The target is a response regulator receiver protein from Granulicella, and the sequence used may represent a single domain of it. The site combines a helical face, bearing both aliphatic and charged side chains, with nearby strand and loop residues.

Target sequence: MKILIVDDELVVARTLSLIFEKHGFEVTTAYSAGEALIAAMSQVPDLVICDIDMPGRDGVDLMLDLGRELPGCPILVLTGLYGSLGRVQDTAKGLRQKVQILTKPCQPAELLREAGTMLKTA

The binder is a nanobody (VHH), numbered sequentially along its chain rather than by an antibody scheme.

Starting binder sequence: QVQLVESGGGLVQVGGSLRLSCVVSGSVSEDDAMGWYRQAPGKRREMVADIYIDDVTDYAGSVKGRFTISRDNAKKTSYLQMNNVKPEDTGVYYCRLVLWLDYWGQGTQVTVSS

Computed backbone of the complex, before any changes:
């Protein structure tokens, strides 16, 4: 199962990548919404895990891009306390793919469980 | 609730060594990464070193070969061994938990004197 992890903060993206690799996933990382879309179009992942809080084009912009270009690809969205949960939820309602939302901080076990659930039903 | 407490800072001569410690109190996943960052006067906070799951490490280019990050998961402690320090290493050093809790410690001052 291939996962694309999207976060503009290198240490976060690498932390997530190493956790998922330890649990048997093939992982690709991207550090911006634009880079993420290019990577996803090049090799379609089984799941995109995306942080909302990115400079420039944010995670909502990426959700819209993925909804347009890869409508079969599920998205697990990570959002902070000050993230726009309402914006994320409203955007998700307009998409055809599965979208699940986890709020930060979240435990690695919760993240792995949710990703596993989404991959089984995709 | 999680707290981070840095210690081990102080005055050190150029070429000398210091060991910084960061103790985490509270329930913390061993899968999370720990890191050390620093902020010099008038500059942005910058990454110094990170330690990940299975002790995978990463270093800023300016400290590679001189600094070593390590951790003891049983003690919930991260260490930064600073060797051959330079004046540009002067600053406040902060430790961090990366994913679990985006918490920073209050920092410990390192001052490198000539």
């Amino acid at each position: 199962m291939k996962i694309l992890i999207v976060d503009d903060e290198l240490v976060v993206a690498r932390t997530l990548s190493l956790i998922f690799e330890k649990h048997g996933f093939e992982v690709t990382t991207a550090y911006s919404a634009g880079e993420a879309l290019i990577a996803a179009m090049s090799q379609v992942p089984d799941l995109v895990i995306c942080d909302i809080d990115m400079p420039g084009r944010d995670g909502v912009d990426l959700m819209l891009d993925l909804g347009r270009e890869l409508p079969g690809c599920p998205i697990l969205v990570l959002t902070g306390l000050y993230g726009s949960l309402g914006r994320v939820q409203d955007t998700a309602k307009g998409l055809r793919q599965k979208v699940q939302i986890l709020t930060k901080p979240c435990q690695p076990a919760e993240l792995l469980r949710e990703a596993g659930t989404m991959l089984k039903t995709a | 609730q999680v707290q981070l407490v840095e210690s081990g800072g102080g005055l050190v001569q150029v070429g000398g060594s210091l060991r910084l410690s960061c103790v985490v109190s509270g329930s913390v996943s061993e899968d999370d990464a720990m890191g050390w960052y620093r902020q010099a006067p008038g500059k942005r906070r910058e990454m110094v070193a990170d330690i990940y799951i299975d002790d995978v490490t990463d270093y800023a280019g300016s400290v590679k070969g001189r600094f070593t990050i390590s951790r003891d998961n049983a003690k919930k402690t991260s260490y930064l061994q600073m060797n051959n320090v330079k004046p540009e290493d002067t600053g406040v050093y902060y430790c961090r938990l990366v994913l679990w809790l985006d918490y920073w410690g209050q920092g410990t001052q390192v001052t490198v004197s000539s």

All structures and effects on binding described here are computed, not measured. At the start, the binder's CDR2 lies against target Val11, Arg14, Thr15, Leu18 and Lys22. CDR1 touches target Thr15, Ile19 and Pro108, while CDR3 meets target Glu9, Val11, Val12, Thr15 and Leu16. Each variant is built on, and compared with, the best design so far, called the parent.

Predicted binding verdict for p.Ile53Met in the binder's CDR2: greatly improved. Isoleucine packs against target Leu18 and Lys22, and methionine keeps these partners while adding Ile19. Its longer, unbranched chain probably reaches further across this hydrophobic part of the helix. The variant becomes the parent.

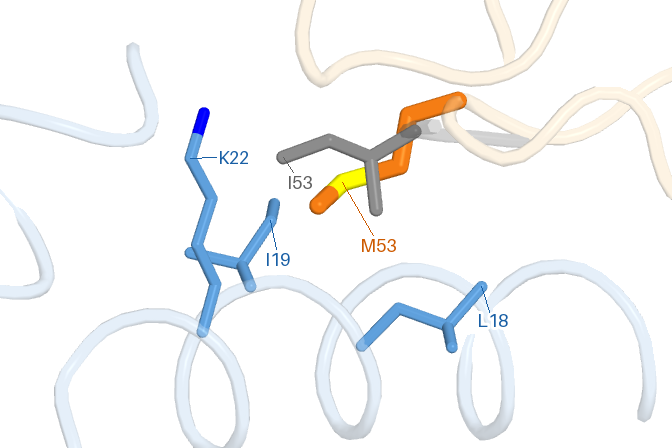
The p.Ile53Met swap beside target Leu18, Ile19 and Lys22, with the old side chain gray, the new one orange and target residues blue. Dashes in these pictures mark polar contacts in a single prediction; a bond that most other predictions lack is treated as absent in the text.

Modelled binding with p.Leu99Phe, in CDR3, worsens sharply. Leucine rests on target Thr15, Leu16 and Pro108. The ring leaves Thr15 and extends to Cys106, Gln107 and Leu111, while binder Trp100 picks up target Gln107. Despite its added contacts, the larger side chain seems poorly accommodated in this pose, and the parent stays.

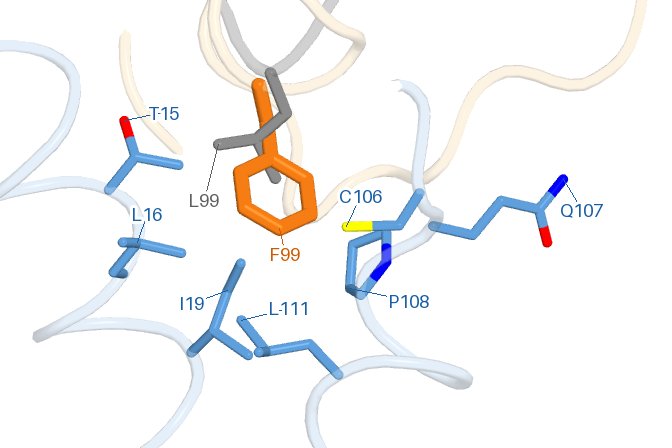
The p.Leu99Phe swap with target Thr15, Leu16, Ile19, Cys106, Gln107, Pro108 and Leu111.

Provided p.Leu101Glu is present in CDR3, the binder's hold on the target is predicted to loosen. Leucine lies against target Lys104, but glutamate finds no stable partner, and the pose shifts. Binder Ser27, Ser29 and Asp31 let go of target Gln107, Pro108 and Lys22, respectively. In exchange, binder Asp54 pairs with target Lys22, and binder Val56 and Trp100 meet target Leu18 and Leu16. These gains apparently fall short of the CDR1 losses, and the swap is set aside.

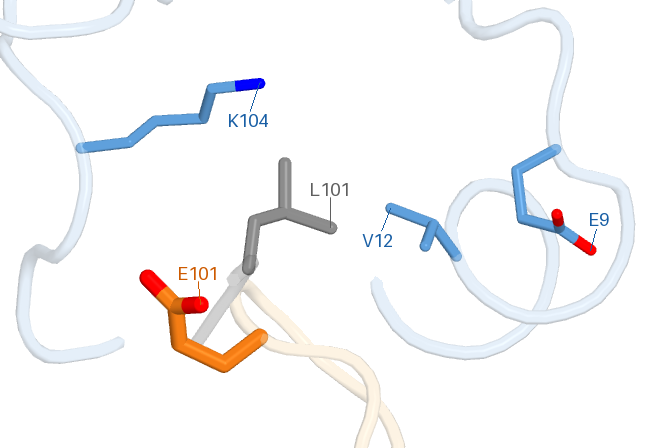
The p.Leu101Glu swap with target Glu9, Val12 and Lys104.

The computed verdict for p.Val98Leu, in CDR3, is much weaker binding. Both side chains touch target Val11 and Val12. Although binder Trp100 gains a hydrogen bond to the backbone of target Cys106, binder Ala33 and Asp50 lose target Thr15 and Val11. The extra bulk may prop the nanobody away from the helix, and valine is retained.

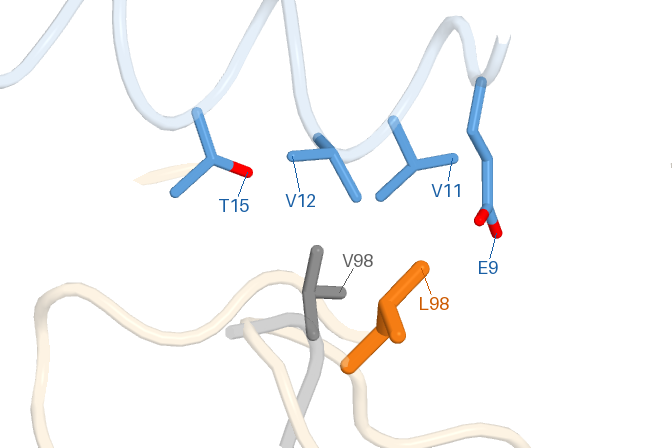
The p.Val98Leu swap with target Glu9, Val11, Val12 and Thr15.

Binding with p.Asp31Leu, in CDR1, is expected to worsen. Aspartate contacts target Ile19 and forms a salt bridge with Lys22, whereas leucine meets only Pro108. Binder Met53 also trades target Lys22 for Thr15. Giving up the charge pair and the Ile19 contact is the likely cost, and the parent is unchanged.

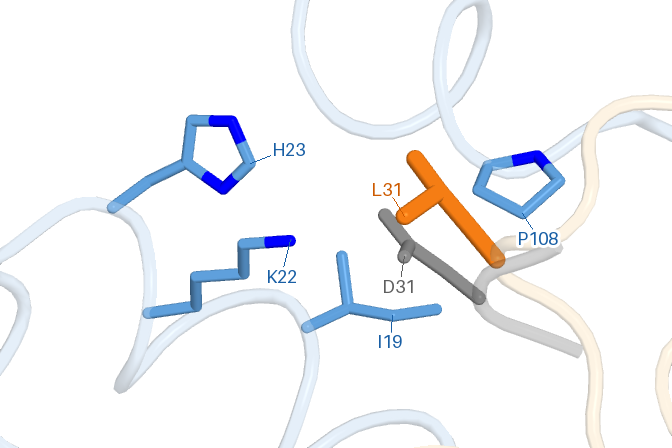
The p.Asp31Leu swap with target Ile19, Lys22, His23 and Pro108.

With p.Ala33Leu in CDR1, the predicted hold loosens greatly. Alanine sits against target Thr15, and with leucine the binder can no longer be placed reliably. There may be room for little more than a methyl group, so alanine stays.

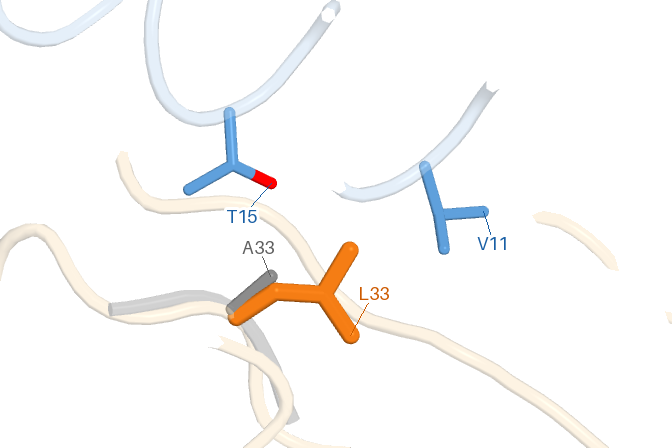
The p.Ala33Leu swap with target Val11 and Thr15.

For p.Tyr52Glu, in CDR2, the modelled verdict is much worse binding. Tyrosine spans target Val11, Arg14 and Leu18, while the glutamate variant yields no trustworthy pose. A possible charge pair with Arg14 seems a poor substitute for a broad aromatic surface, and the swap is dropped.

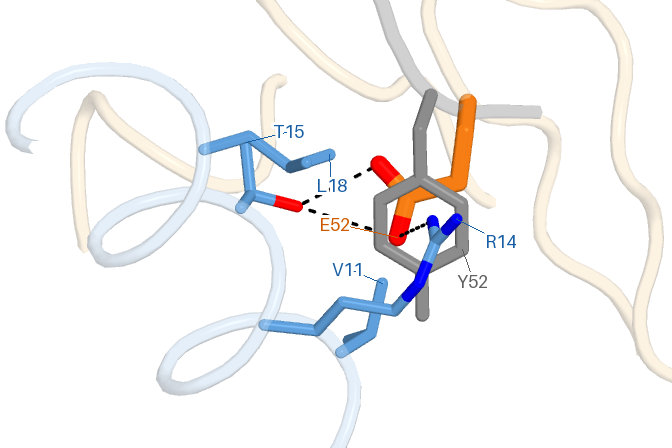
The p.Tyr52Glu swap with target Val11, Arg14, Thr15 and Leu18.

Predicted binding with p.Leu101Gln worsens markedly. The side chain moves from target Lys104 to Pro105. Binder Ser27 loses target Gln107, binder Ser29 and Leu99 lose target Pro108, and binder Asp102 approaches the similarly charged target Glu9. These indirect changes may explain the penalty, and the parent stands.

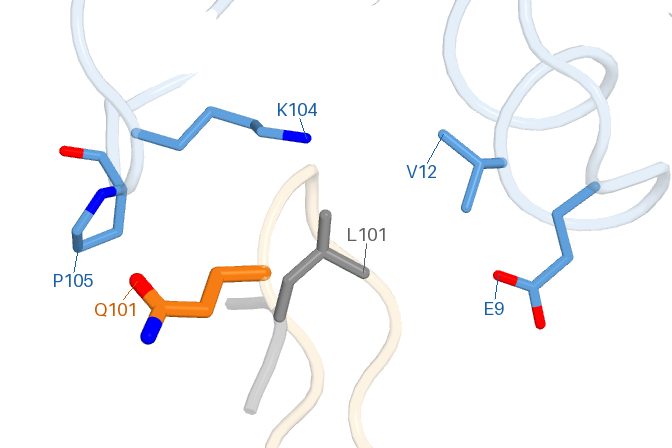
The p.Leu101Gln swap with target Glu9, Val12, Lys104 and Pro105.

When p.Val98Leu and p.Leu101Asp are both present, the hold is expected to loosen considerably. Binder Leu98 keeps target Val11 but loses Val12. Binder Asp101 gives up target Lys104 and lies near Glu9, whose salt bridge with binder Arg96 disappears. Repulsion is plausible, but p.Val98Leu is already harmful alone, so the aspartate's share is unknown. Neither swap is kept.

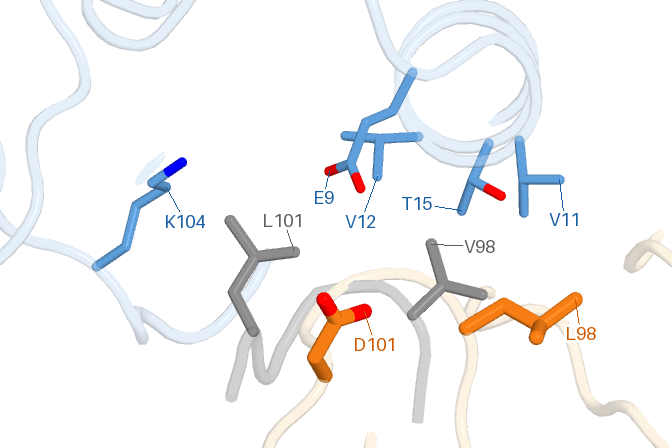
The p.Val98Leu and p.Leu101Asp swaps with target Glu9, Val11, Val12, Thr15 and Lys104.

The predicted verdict for p.Leu99Val is weaker binding. Valine touches the same target residues as leucine, namely Thr15, Leu16 and Pro108, so the contacts offer no clear explanation. The shorter chain may fill the space less well, and leucine remains.

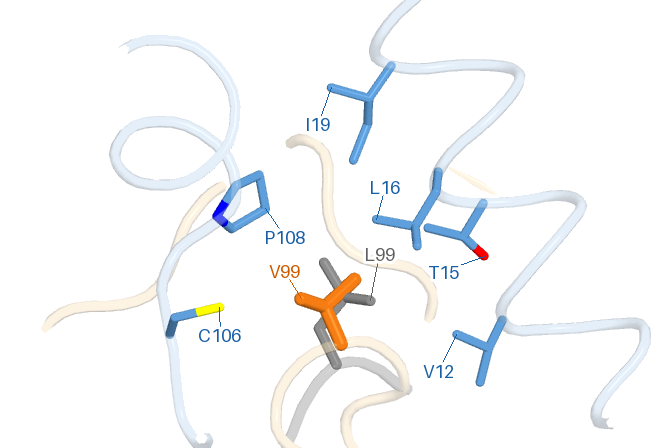
The p.Leu99Val swap with target Val12, Thr15, Leu16, Ile19, Cys106 and Pro108.

Computed binding with p.Tyr52Asp worsens. Aspartate only grazes target Arg14 and Leu18 and misses Val11. Binder Tyr37 gains a hydrogen bond to target Glu9, but CDR1 slips from target Gln107 and Pro108. As with glutamate, the missing ring is the likely cause, and tyrosine is retained.

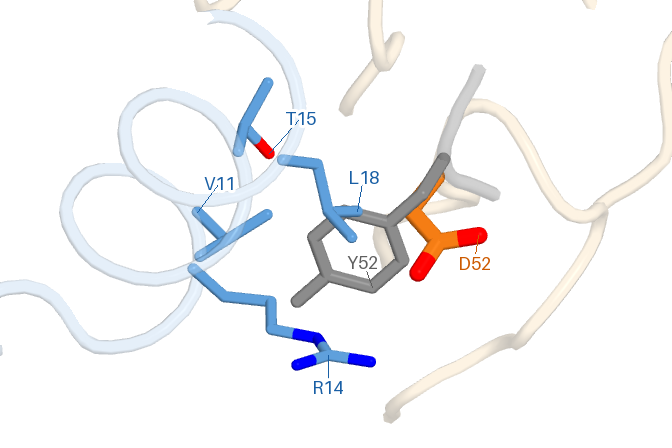
The p.Tyr52Asp swap with target Val11, Arg14, Thr15 and Leu18.

Provided p.Leu101Ser is present, the binder's hold is predicted to stay about the same. Serine drops leucine's contact with target Lys104, and nothing else changes. That contact therefore seems dispensable, suggesting that the glutamate and glutamine penalties arise from their wider disturbance of the interface. The parent is not replaced.

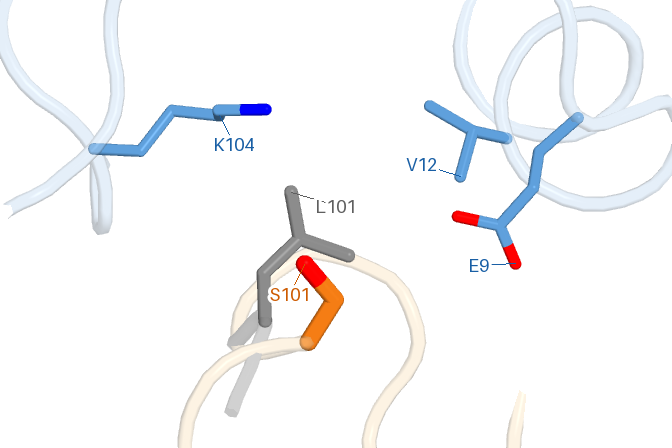
The p.Leu101Ser swap with target Glu9, Val12 and Lys104.

The modelled verdict for p.Asp54Gly, in CDR2, is poorer binding. Aspartate merely brushes target Leu18 here, and glycine makes no lasting contact. So small a change hardly explains the result, although glycine could make the loop more flexible. Aspartate stays.

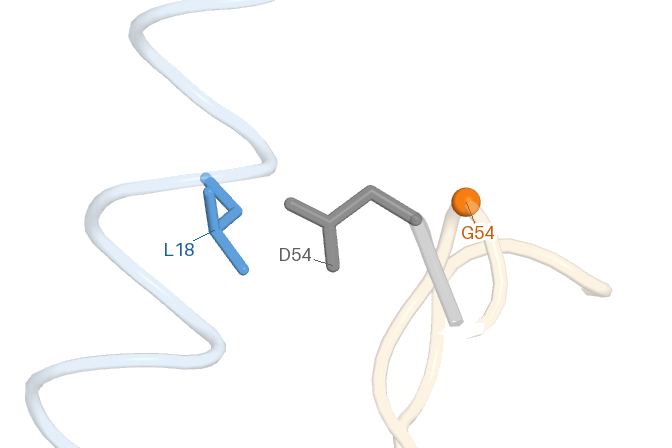
The p.Asp54Gly swap with target Leu18.

Binding with p.Met53Tyr and p.Asp58Glu together, both in CDR2, is predicted to worsen greatly. Tyrosine keeps target Leu18 and Lys22 and hydrogen-bonds to the Leu18 backbone, but loses Ile19. Either acid at binder position 58 only skims target Leu10. The loss of Ile19 is a plausible cause, though the swaps are not tested separately, and both are discarded.

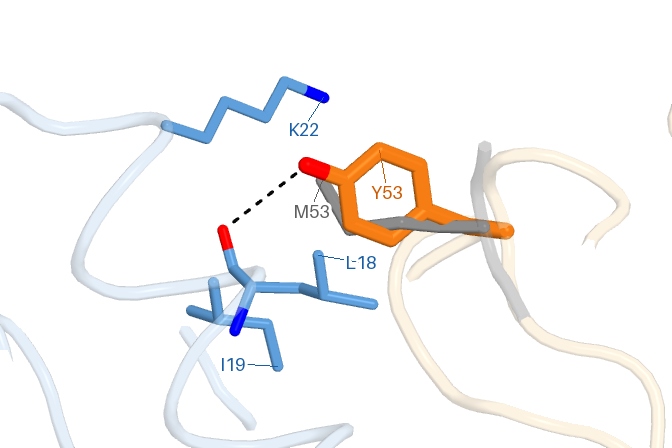
The p.Met53Tyr swap with target Leu18, Ile19 and Lys22.

If p.Met53Ile and p.Leu99Phe are both present, the computed hold loosens sharply. Isoleucine matches methionine's target partners this time, including Ile19, so touching that residue is not enough by itself. Phenylalanine again leaves target Thr15 for Cys106, Gln107 and Leu111. Each residue has already fared poorly in a single comparison, so both may contribute, and the parent stands.

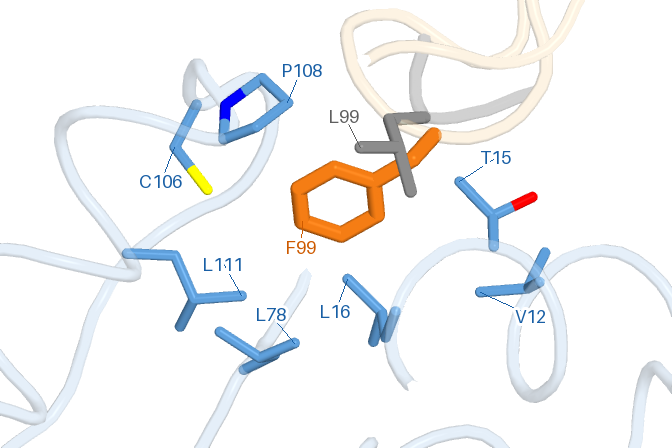
The p.Leu99Phe swap with target Val12, Thr15, Leu16, Leu78, Cys106, Pro108 and Leu111.

Predicted verdict for p.Leu99Phe combined with p.Leu101Glu: improved binding. Glutamate has no stable target contact, and the pose shifts as it does with that swap alone. CDR1 releases its earlier contacts, binder Asp54 pairs with target Lys22, and binder Val56 and Trp100 reach target Leu18 and Leu16. The ring now lies along target Thr15, Leu16 and Ile19, away from Pro108. Since each swap is unfavorable alone, the shift probably gives phenylalanine a better seat on the helix. This variant becomes the parent.

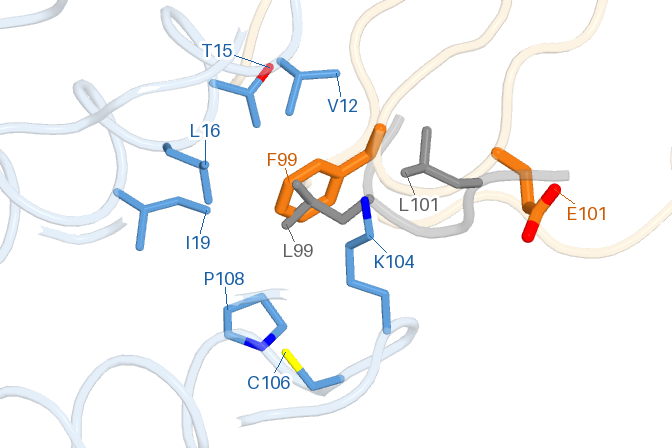
The p.Leu99Phe and p.Leu101Glu swaps with target Val12, Thr15, Leu16, Ile19, Lys104, Cys106 and Pro108.

Modelled binding with p.Asp31Tyr improves. In the shifted pose, aspartate touches only target Pro108 and has no salt bridge left to lose. Tyrosine covers both Ile19 and Pro108, and joining these nonpolar surfaces seems to outweigh binder Met53's loss of target Lys22. The swap is carried into the parent.

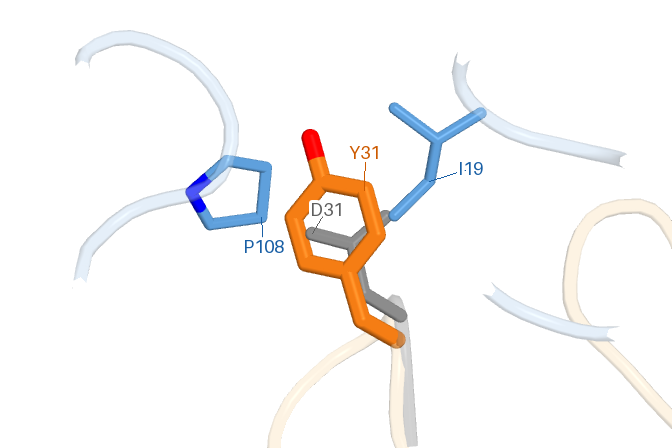
The p.Asp31Tyr swap with target Ile19 and Pro108.

Provided p.Tyr31Trp and the CDR2 swap p.Asp50Val are present, the hold is expected to loosen greatly. Tryptophan adds target Lys22 and His23 to tyrosine's partners, and valine settles on target Val11, which aspartate only grazes. However, binder Asp54 loses its salt bridge with target Lys22, while binder Val56 and Phe99 lose target Leu18 and Thr15. Crowding may displace these contacts, but neither swap can be singled out, and both are dropped.

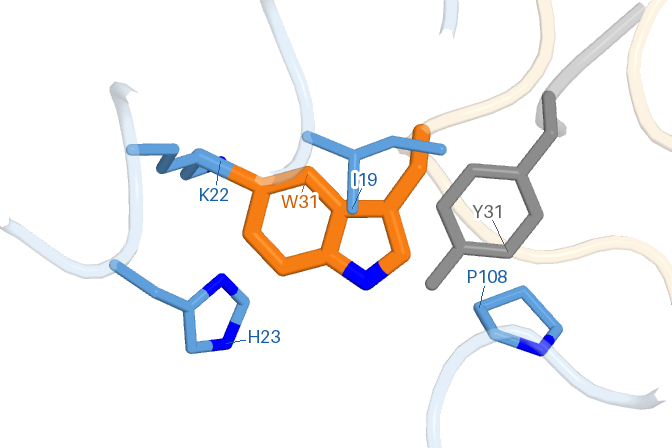
The p.Tyr31Trp swap with target Ile19, Lys22, His23 and Pro108.

The best design overall carries p.Asp31Tyr, p.Ile53Met, p.Leu99Phe and p.Leu101Glu. It has a confidently modelled interface and is predicted to bind far better than the starting nanobody.

Final binder sequence: QVQLVESGGGLVQVGGSLRLSCVVSGSVSEYDAMGWYRQAPGKRREMVADIYMDDVTDYAGSVKGRFTISRDNAKKTSYLQMNNVKPEDTGVYYCRLVFWEDYWGQGTQVTVSS

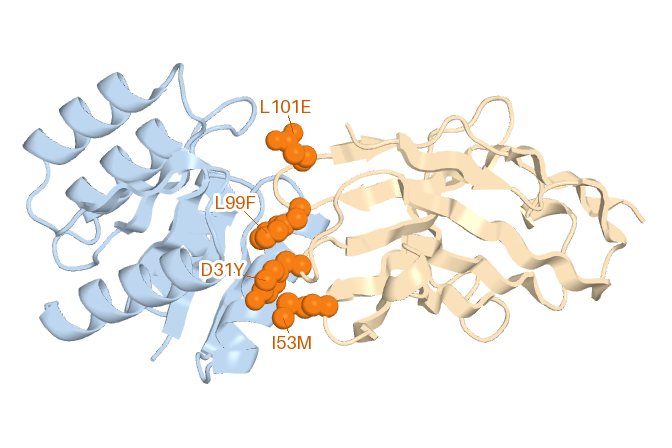
The whole final complex, with the target pale blue, the binder pale orange and side chains that differ from the start as orange spheres.

Against this target, the predictions favor well-fitted hydrophobic coverage of the helix. They prefer binder Tyr52 across target Val11, Arg14 and Leu18, a flexible Met53 on target Leu18 and Ile19, and Tyr31 between target Ile19 and Pro108. Binder Phe99 is favored along target Val12, Thr15, Leu16 and Ile19, but only in company with Glu101, which appears to act through the pose. In that pose, binder Trp100 packs against target Leu16, Leu78 and Lys104 to Cys106, and hydrogen-bonds to the Cys106 backbone. Binder Asp54, Asp58 and Arg96 pair with target Lys22, Arg14 and Glu9, respectively, although the individual worth of the tryptophan and these salt bridges is untested.

The predictions argue against enlarging binder Ala33 or Val98, placing an acid at position 52, or introducing glycine at 54, valine at 99 or glutamine at 101. Added contacts offer no assurance of better predicted binding, particularly when they come at the expense of the fit along the target helix.